# Fitting a nanobody to a Ciona AD domain-containing protein

This site on an AD domain-containing protein from Ciona mixes greasy side chains with charges of both signs. A binder must cover the nonpolar surface without leaving nearby charges stranded, away from both water and a partner.

Target sequence: KEWVGYSVNEILKLLNTKVEIVLKNGKKVTGSVYTIDPVTHTIVVYQDQKISTIFGHSVKSVEVLIESTQQMREKLDKLLEKNEKLFDHEYLRSRKLELEKWFVKNRIPIEISDDKLCVADVVTILPPYDVDSCHASNEIILSRIQKLISTMPQ

Starting nanobody: QVQLQESGGGLEQAGDSLRLSCAASGLTYGLNFTGWFRQAPGKEREFVAYINRSGDSIYYTNSVKGRFTISRDNAKNTVYLQMNSLKPEDTAVYYCARALDLASILFQDDIKYWGQGTQVTVSS

Backbone model:
Amino acid sequence: KEWVGYSVNEILKLLNTKVEIVLKNGKKVTGSVYTIDPVTHTIVVYQDQKISTIFGHSVKSVEVLIESTQQMREKLDKLLEKNEKLFDHEYLRSRKLELEKWFVKNRIPIEISDDKLCVADVVTILPPYDVDSCHASNEIILSRIQKLISTMPQ
Amino acid sequence: QVQLQESGGGLEQAGDSLRLSCAASGLTYGLNFTGWFRQAPGKEREFVAYINRSGDSIYYTNSVKGRFTISRDNAKNTVYLQMNSLKPEDTAVYYCARALDLASILFQDDIKYWGQGTQVTVSS
């Protein structure tokens, strides 16, 4: 059976399993299935602390080496939940405004530009607007901005 | 010892122009950033603009972009703020400040060298 012919239900059974993927060029990839695109059959695997993407049309076969465990499923579910706030538009809107108000209170020149908060032209703060969302080339300024964010009252 | 003196403030009508000067004296070696700040009655002092010594790092707060221009004359150790298309909202005491680095300008509580301020009043 061709890999791209697998149904959605068959694909879902492969999530969170350790598989060996044989490519049409003969190469093999082993890893834990993180997700599979049900349209393109592209496989995202976790292998050796790296995420790899394998395009569906390149796959010859997929063989399950280790069935999914509840512990493995829980780890992958938590990874997905960590990124959930990036898609919560109400949270993002509220966070952006509260962060702007906090910076204004502390007399830091901050401005909103679409989804970005900008400190002059040197720091950009992107969704989800946490400490790790700050981008700057000046490490001293970056550290100061990150500290300011971390002290914001909840 | 570093001393900063603002000058050029005054009373203007809305739409008029005014040029502020910030002259520095003393040992200004290493104080490569100059900022303009302003404080309206009952409000916190706010950042307006900065310029570095070479003139290749300049930024304006959004409320003054397109109307104000910061410039410098290194031979005179002076920084200027050209204020065009003045609005009543521009009414404030204007302060200049000098700092070693941009971080001190952006975190103004770190700034050691301030001028005494010059009053700008814009009537409607």

All structures and outcomes here are a model's predictions, unverified by experiment. Numbering runs sequentially along each chain, without an antibody scheme. Every replacement is in the binder, and each mutant is compared with the working design, the best so far, which changes only when a mutant beats it.

## Isoleucine 58 to phenylalanine, aspartate 109 to tyrosine

Binder Ile58, in CDR2, has no steady target contact, while Asp109, in CDR3, forms a salt bridge with target Arg107. Is this mutant predicted to be the better binder?

Result: No, predicted much worse. The model cannot place it reliably. Tyrosine's lack of charge is a likely cause, though Phe58 may contribute.

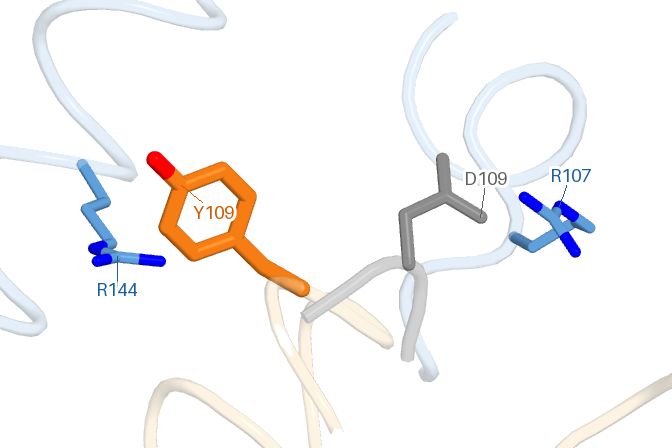
Aspartate 109 to tyrosine near target Arg107 and Arg144, with the old side chain gray, the new one orange and target residues blue. In every panel, a dashed line is a polar contact in that particular model; the text counts only contacts that most of the models share.

## Leucine 102 to serine, aspartate 109 to serine

In CDR3, binder Leu102 lies against target Val122 and Ile141, and Asp109 pairs with target Arg107. Do serines improve predicted binding?

Result: No, predicted binding falls sharply. No convincing complex emerges, probably because small, neutral serines supply neither the nonpolar bulk nor the charge.

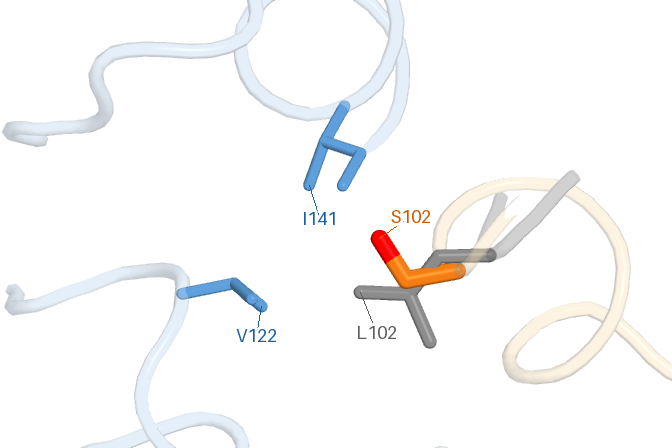
Leucine 102 to serine, with target Val122 and Ile141.

## Leucine 102 to phenylalanine, aspartate 110 to asparagine

Binder Leu102 covers target Val122 and Ile141, while Asp110, also in CDR3, bridges to Arg144 on a target helix. Is this change computed to be favourable?

Result: No, computed to be very unfavourable. Its placement is uncertain. The ring may fit poorly, and asparagine gives up the charge.

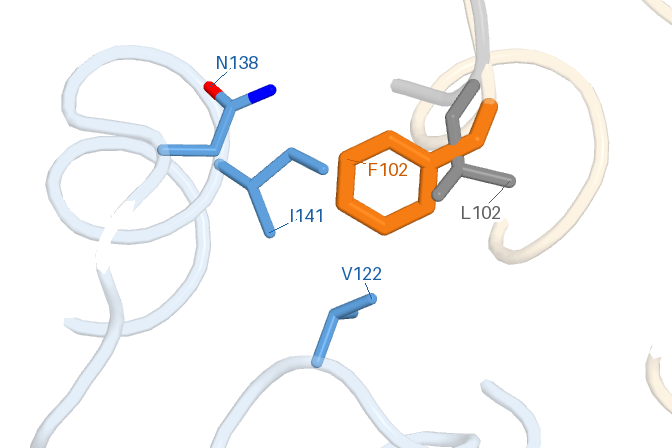
Leucine 102 to phenylalanine, overlaid on the earlier pose, with target Val122, Asn138 and Ile141.

## Aspartate 109 to tyrosine, aspartate 110 to phenylalanine

These binder aspartates pair with target Arg107 and Arg144, respectively. Are aromatic rings predicted to make a better binder?

Result: No, predicted far worse. The model settles on no binding arrangement. Rings can stack against arginine, but here they apparently cannot substitute for salt bridges.

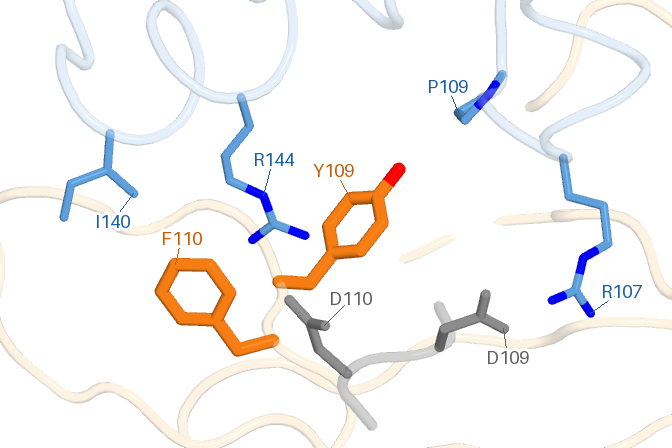
Aspartate 109 to tyrosine and aspartate 110 to phenylalanine, overlaid on the earlier pose, with target Arg107, Pro109, Ile140 and Arg144.

## Tyrosine 59 to isoleucine, phenylalanine 107 to valine

Binder Tyr59, in CDR2, hydrogen-bonds to target Glu111 and rests on Ala120 and Asp121. Binder Phe107, in CDR3, sits against target Ile108, Arg144 and Ile145. Does modelled binding rise?

Result: No, modelled binding drops steeply. No dependable pose remains. Both smaller side chains probably cover less surface, and isoleucine cannot make tyrosine's hydrogen bond.

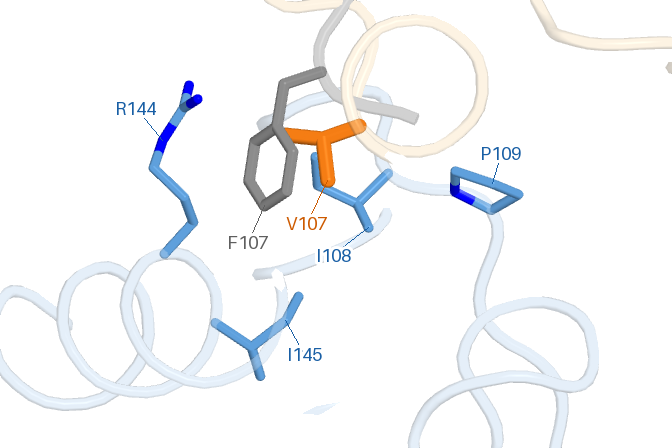
Phenylalanine 107 to valine, overlaid on the earlier pose, with target Ile108, Pro109, Arg144 and Ile145.

## Aspartate 110 to glutamate

Binder Asp110 pairs with target Arg144. Is a longer acid expected to be favourable?

Result: No, expected to be unfavourable. Glu110 keeps the salt bridge, so the contacts do not explain the loss. The extra flexibility may carry a cost.

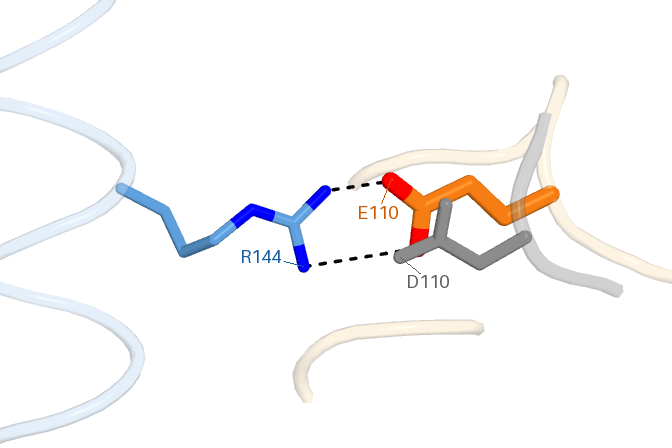
Aspartate 110 to glutamate, with target Arg144.

## Tyrosine 59 to tryptophan, aspartate 110 to asparagine

Binder Tyr59 hydrogen-bonds to target Glu111, and Asp110 bridges to target Arg144. Is this mutant predicted to bind better?

Result: No, predicted worse. Trp59 covers target Pro109, Ala120 and Asp121 but loses the hydrogen bond, and Asn110 only grazes Arg144. Binder Ala103 gains a backbone hydrogen bond to that arginine, apparently too little compensation.

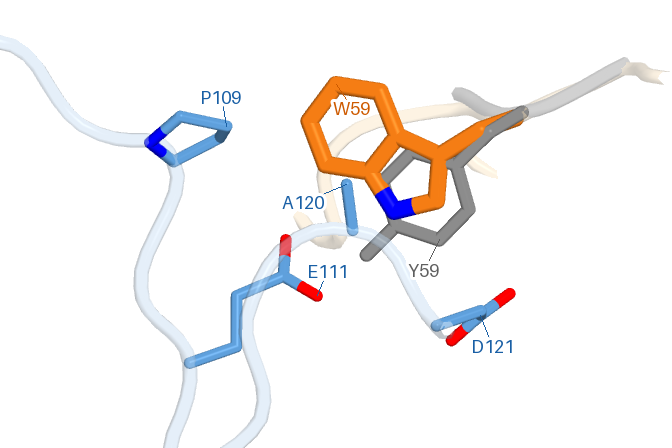
Tyrosine 59 to tryptophan, with target Pro109, Glu111, Ala120 and Asp121.

## Aspartate 109 to alanine

Binder Asp109 offers its charge to Arg107, in a target loop. Does alanine strengthen predicted binding?

Result: No, predicted binding weakens. Ala109 hardly reaches the arginine. With nothing else replaced, this is the clearest evidence that the salt bridge helps.

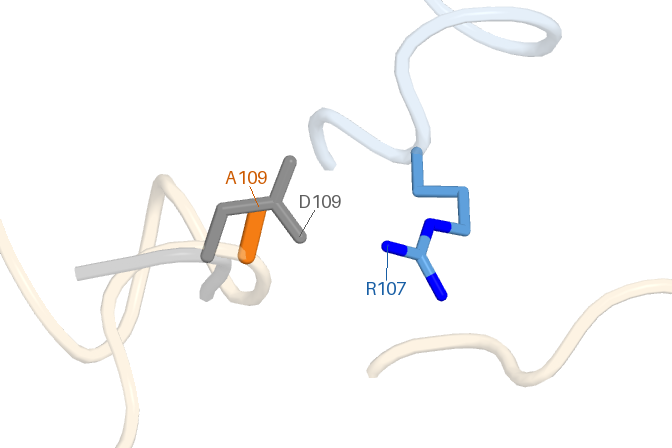
Aspartate 109 to alanine, with target Arg107.

## Phenylalanine 107 to leucine, aspartate 109 to serine

Binder Phe107 nestles against target Ile108, Arg144 and Ile145, and Asp109 pairs with target Arg107. Is the change computed to be favourable?

Result: No, computed to be strongly unfavourable. The complex becomes uncertain. Leucine is nonpolar but lacks the ring's broad face, which may compound the loss of charge.

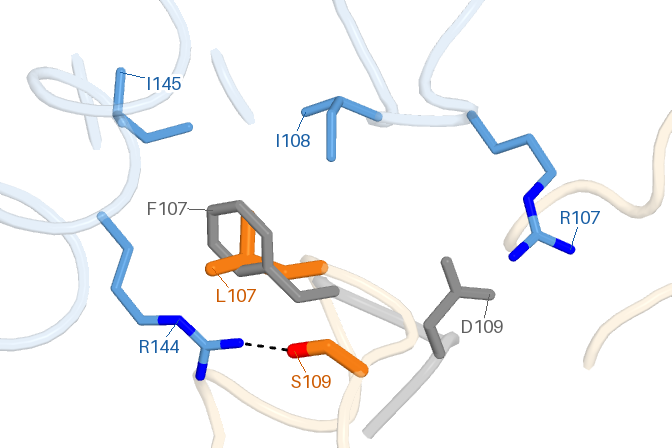
Phenylalanine 107 to leucine and aspartate 109 to serine, with target Arg107, Ile108, Arg144 and Ile145.

## Tyrosine 59 to glutamine, leucine 106 to glycine

Binder Tyr59 meets target Glu111, Ala120 and Asp121, while Leu106, in CDR3, touches target Pro109 and Ile141. Is this predicted to be the better binder?

Result: No, predicted much worse. No trustworthy placement appears. Glycine probably leaves a gap and loosens the loop, while glutamine lacks tyrosine's flat surface.

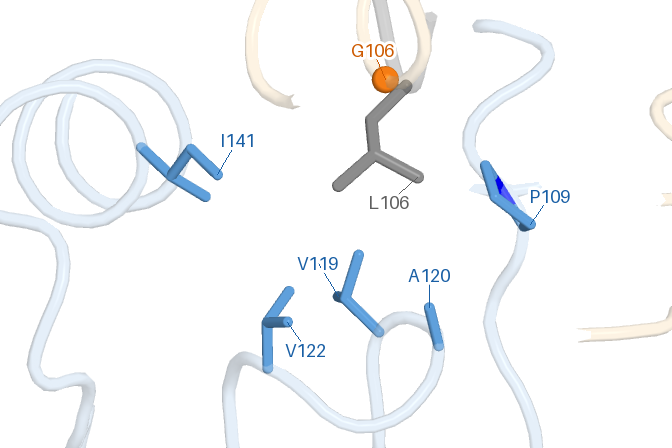
Leucine 106 to glycine, overlaid on the earlier pose, with target Pro109, Val119, Ala120, Val122 and Ile141.

## Glycine 30 to serine, alanine 103 to glutamate

Binder Gly30, in CDR1, makes no lasting target contact, and Ala103, in CDR3, touches target Ile141. Does modelled binding improve?

Result: Yes, modelled binding goes up, and both replacements enter the working design. Glu103 lies along target Ile141 and Arg144, forming a salt bridge with the latter. Binder framework Glu44 also gains a bridge to target Arg107. Ser30 makes no steady contact, so added charge pairing is the likelier explanation, though neither replacement is tested alone.

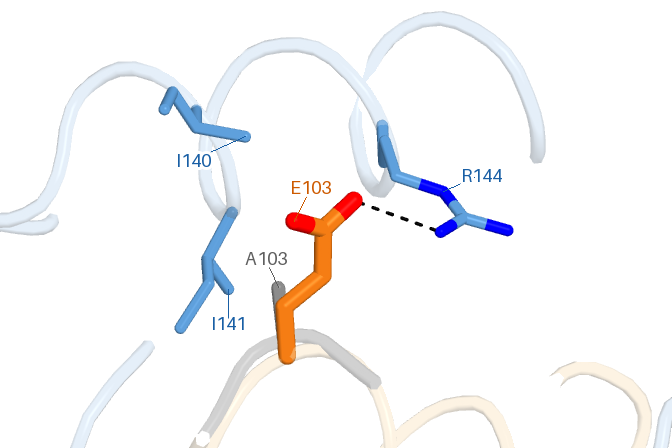
Alanine 103 to glutamate, with target Ile140, Ile141 and Arg144.

## Tyrosine 29 to aspartate, leucine 100 to arginine

Neither binder Tyr29, in CDR1, nor Leu100, in CDR3, consistently touches the target. Are charges here expected to be favourable?

Result: Yes, expected to be favourable, and the working design takes both. Neither new residue makes steady target contact, so the gain has no direct explanation at the interface.

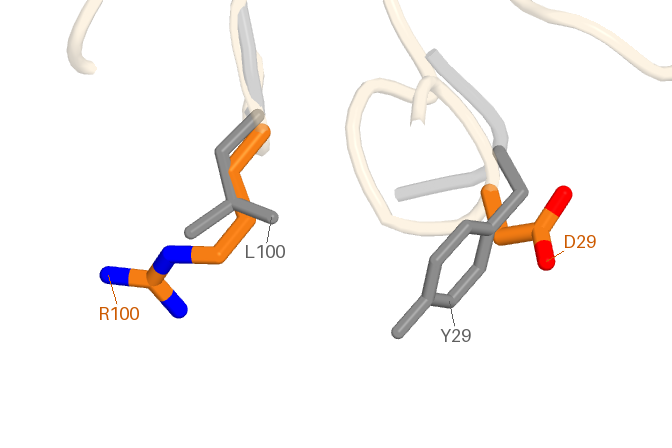
Tyrosine 29 to aspartate and leucine 100 to arginine, with no target residue close enough to draw.

## Serine 104 to glutamate

Binder Ser104, in CDR3, has no regular target partner. Is the glutamate mutant predicted to bind better?

Result: Yes, predicted better, and it becomes the working design. Glu104 also lacks a partner, but binder Leu102 and Leu106 pick up packing against target Val122, suggesting that the loop settles differently.

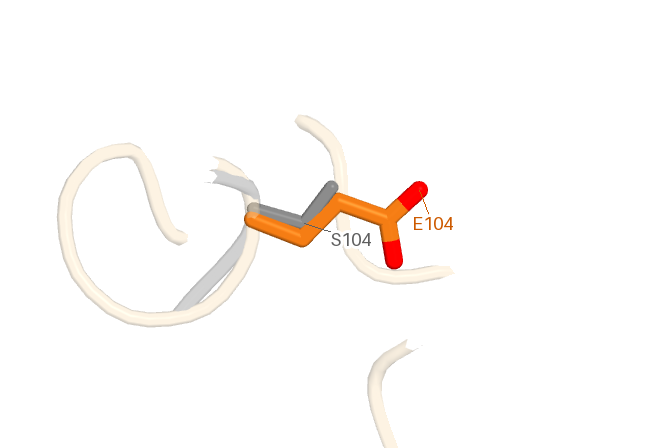
Serine 104 to glutamate, with no target residue close enough to draw.

## Tyrosine 59 to leucine, leucine 102 to phenylalanine

Binder Tyr59 hydrogen-bonds to target Glu111, and Leu102 rests on target Val122. Does predicted binding increase?

Result: No, predicted binding falls greatly. Leu59 touches target Pro109, Glu111 and Ala120, and Phe102 touches Ala120 and Val122. Hydrogen bonds to Glu111 vanish from binder position 59 and framework Thr61 and Asn62. A new salt bridge to it from binder Lys65 apparently cannot replace that network.

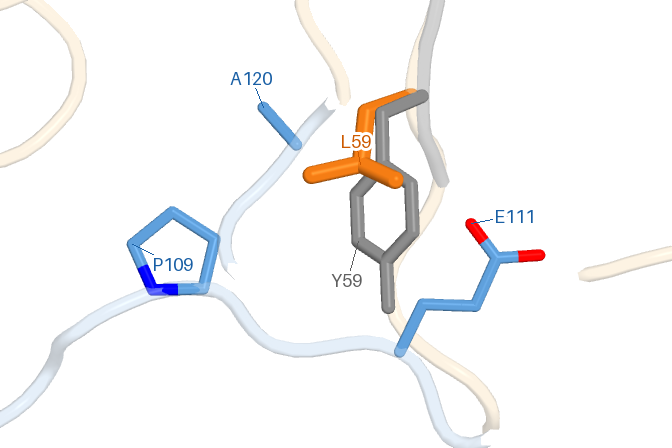
Tyrosine 59 to leucine, with the old binder overlaid on the new pose, near target Pro109, Glu111 and Ala120.

## Tyrosine 50 to methionine, phenylalanine 107 to leucine

Binder Tyr50, in CDR2, just brushes target Val122, while Phe107 contacts target Ile108, Arg144 and Ile145. Is this change computed to be favourable?

Result: No, computed to be highly unfavourable. The model finds no reliable fit. Losing Phe107's ring is again a suspect, though Met50 may share responsibility.

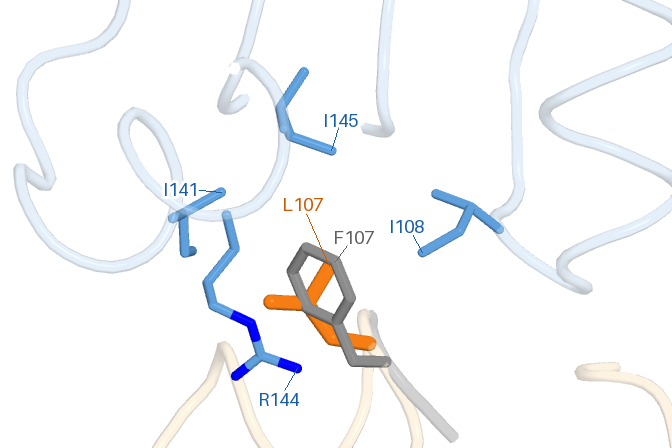
Phenylalanine 107 to leucine, with target Ile108, Ile141, Arg144 and Ile145.

## Leucine 106 to lysine, aspartate 109 to serine

Binder Leu106 now sits among target Pro109, Val119, Val122 and Ile141, and Asp109 bridges to target Arg107. Is this mutant predicted to be the better binder?

Result: No, predicted far worse. Its position on the target is unresolved. Lysine would bring a charge into greasy surroundings, while serine forfeits the salt bridge.

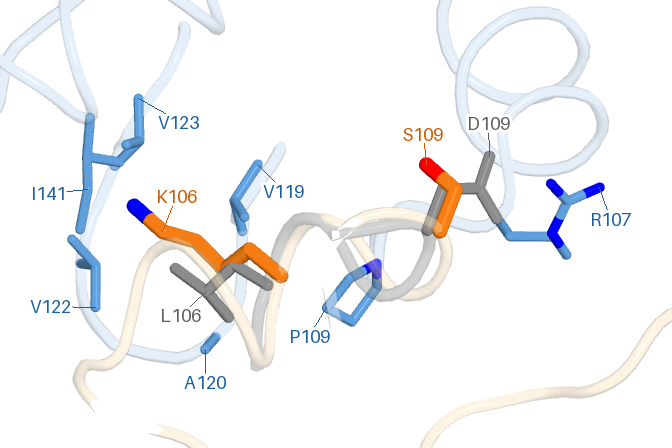
Leucine 106 to lysine and aspartate 109 to serine, overlaid on the earlier pose, with target Arg107, Pro109, Val119, Ala120, Val122, Val123 and Ile141.

## Leucine 102 to serine, aspartate 109 to glutamine

Binder Leu102 leans on target Val122, and Asp109 pairs with target Arg107. Does modelled binding get stronger?

Result: No, modelled binding is much weaker. Ser102 merely skims target Asn138 and Ile141, and Gln109 grazes target Arg144. Binder Glu103 gains contact with target Ile140, and binder Gln108 a hydrogen bond to target Arg107, but these seemingly cannot repay the lost packing and salt bridge.

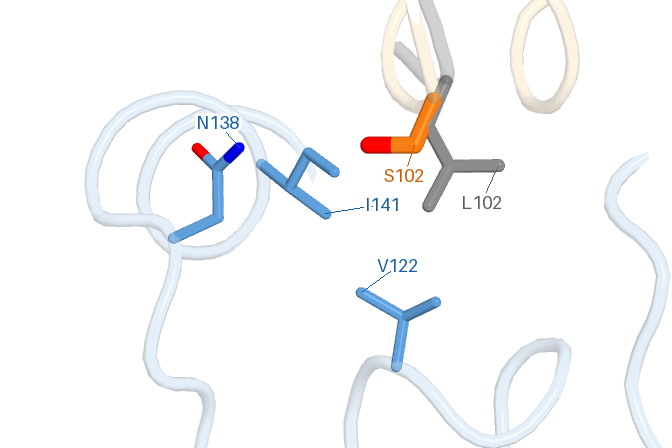
Leucine 102 to serine, with target Val122, Asn138 and Ile141.

## The best design

The best design carries Asp29, Ser30, Arg100, Glu103 and Glu104. It is predicted to bind far better than the starting nanobody, with a confidently modelled interface.

Final sequence: QVQLQESGGGLEQAGDSLRLSCAASGLTDSLNFTGWFRQAPGKEREFVAYINRSGDSIYYTNSVKGRFTISRDNAKNTVYLQMNSLKPEDTAVYYCARARDLEEILFQDDIKYWGQGTQVTVSS

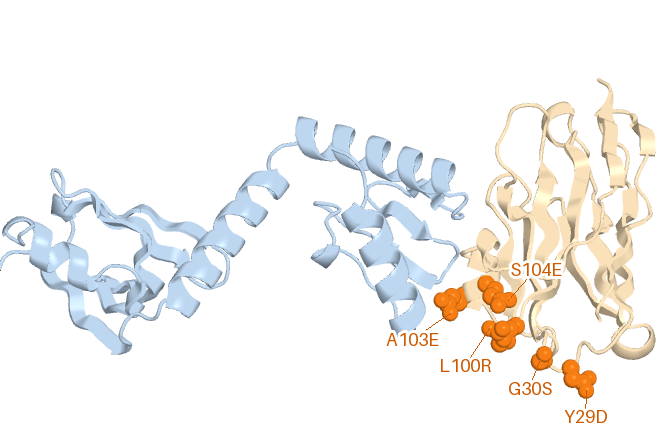
The final complex, with the target pale blue, the binder pale orange and side chains that differ from the start as orange spheres.

## What this target wants

The predictions favor acids facing the target's arginines: binder Asp109 and Glu44 for Arg107, and Asp110 and Glu103 for Arg144. Length seems to matter too, since aspartate beats glutamate at 110.

They favor binder leucines at 102 and 106 over the nonpolar patch around target Val122, and phenylalanine at 107 against target Ile108, Arg144 and Ile145. Binder Tyr59, Thr61 and Asn62 supply hydrogen bonds to target Glu111. Much of this evidence comes from paired replacements, so individual contributions remain uncertain.

The predictions argue against neutralizing binder Asp109 or Asp110, shrinking Phe107, replacing Tyr59, or trading the leucines at 102 and 106 for tiny, charged or aromatic residues. The modelled gains come from keeping these anchors while adding an acid beside target Arg144 and polar or charged residues at loop positions without steady target contact.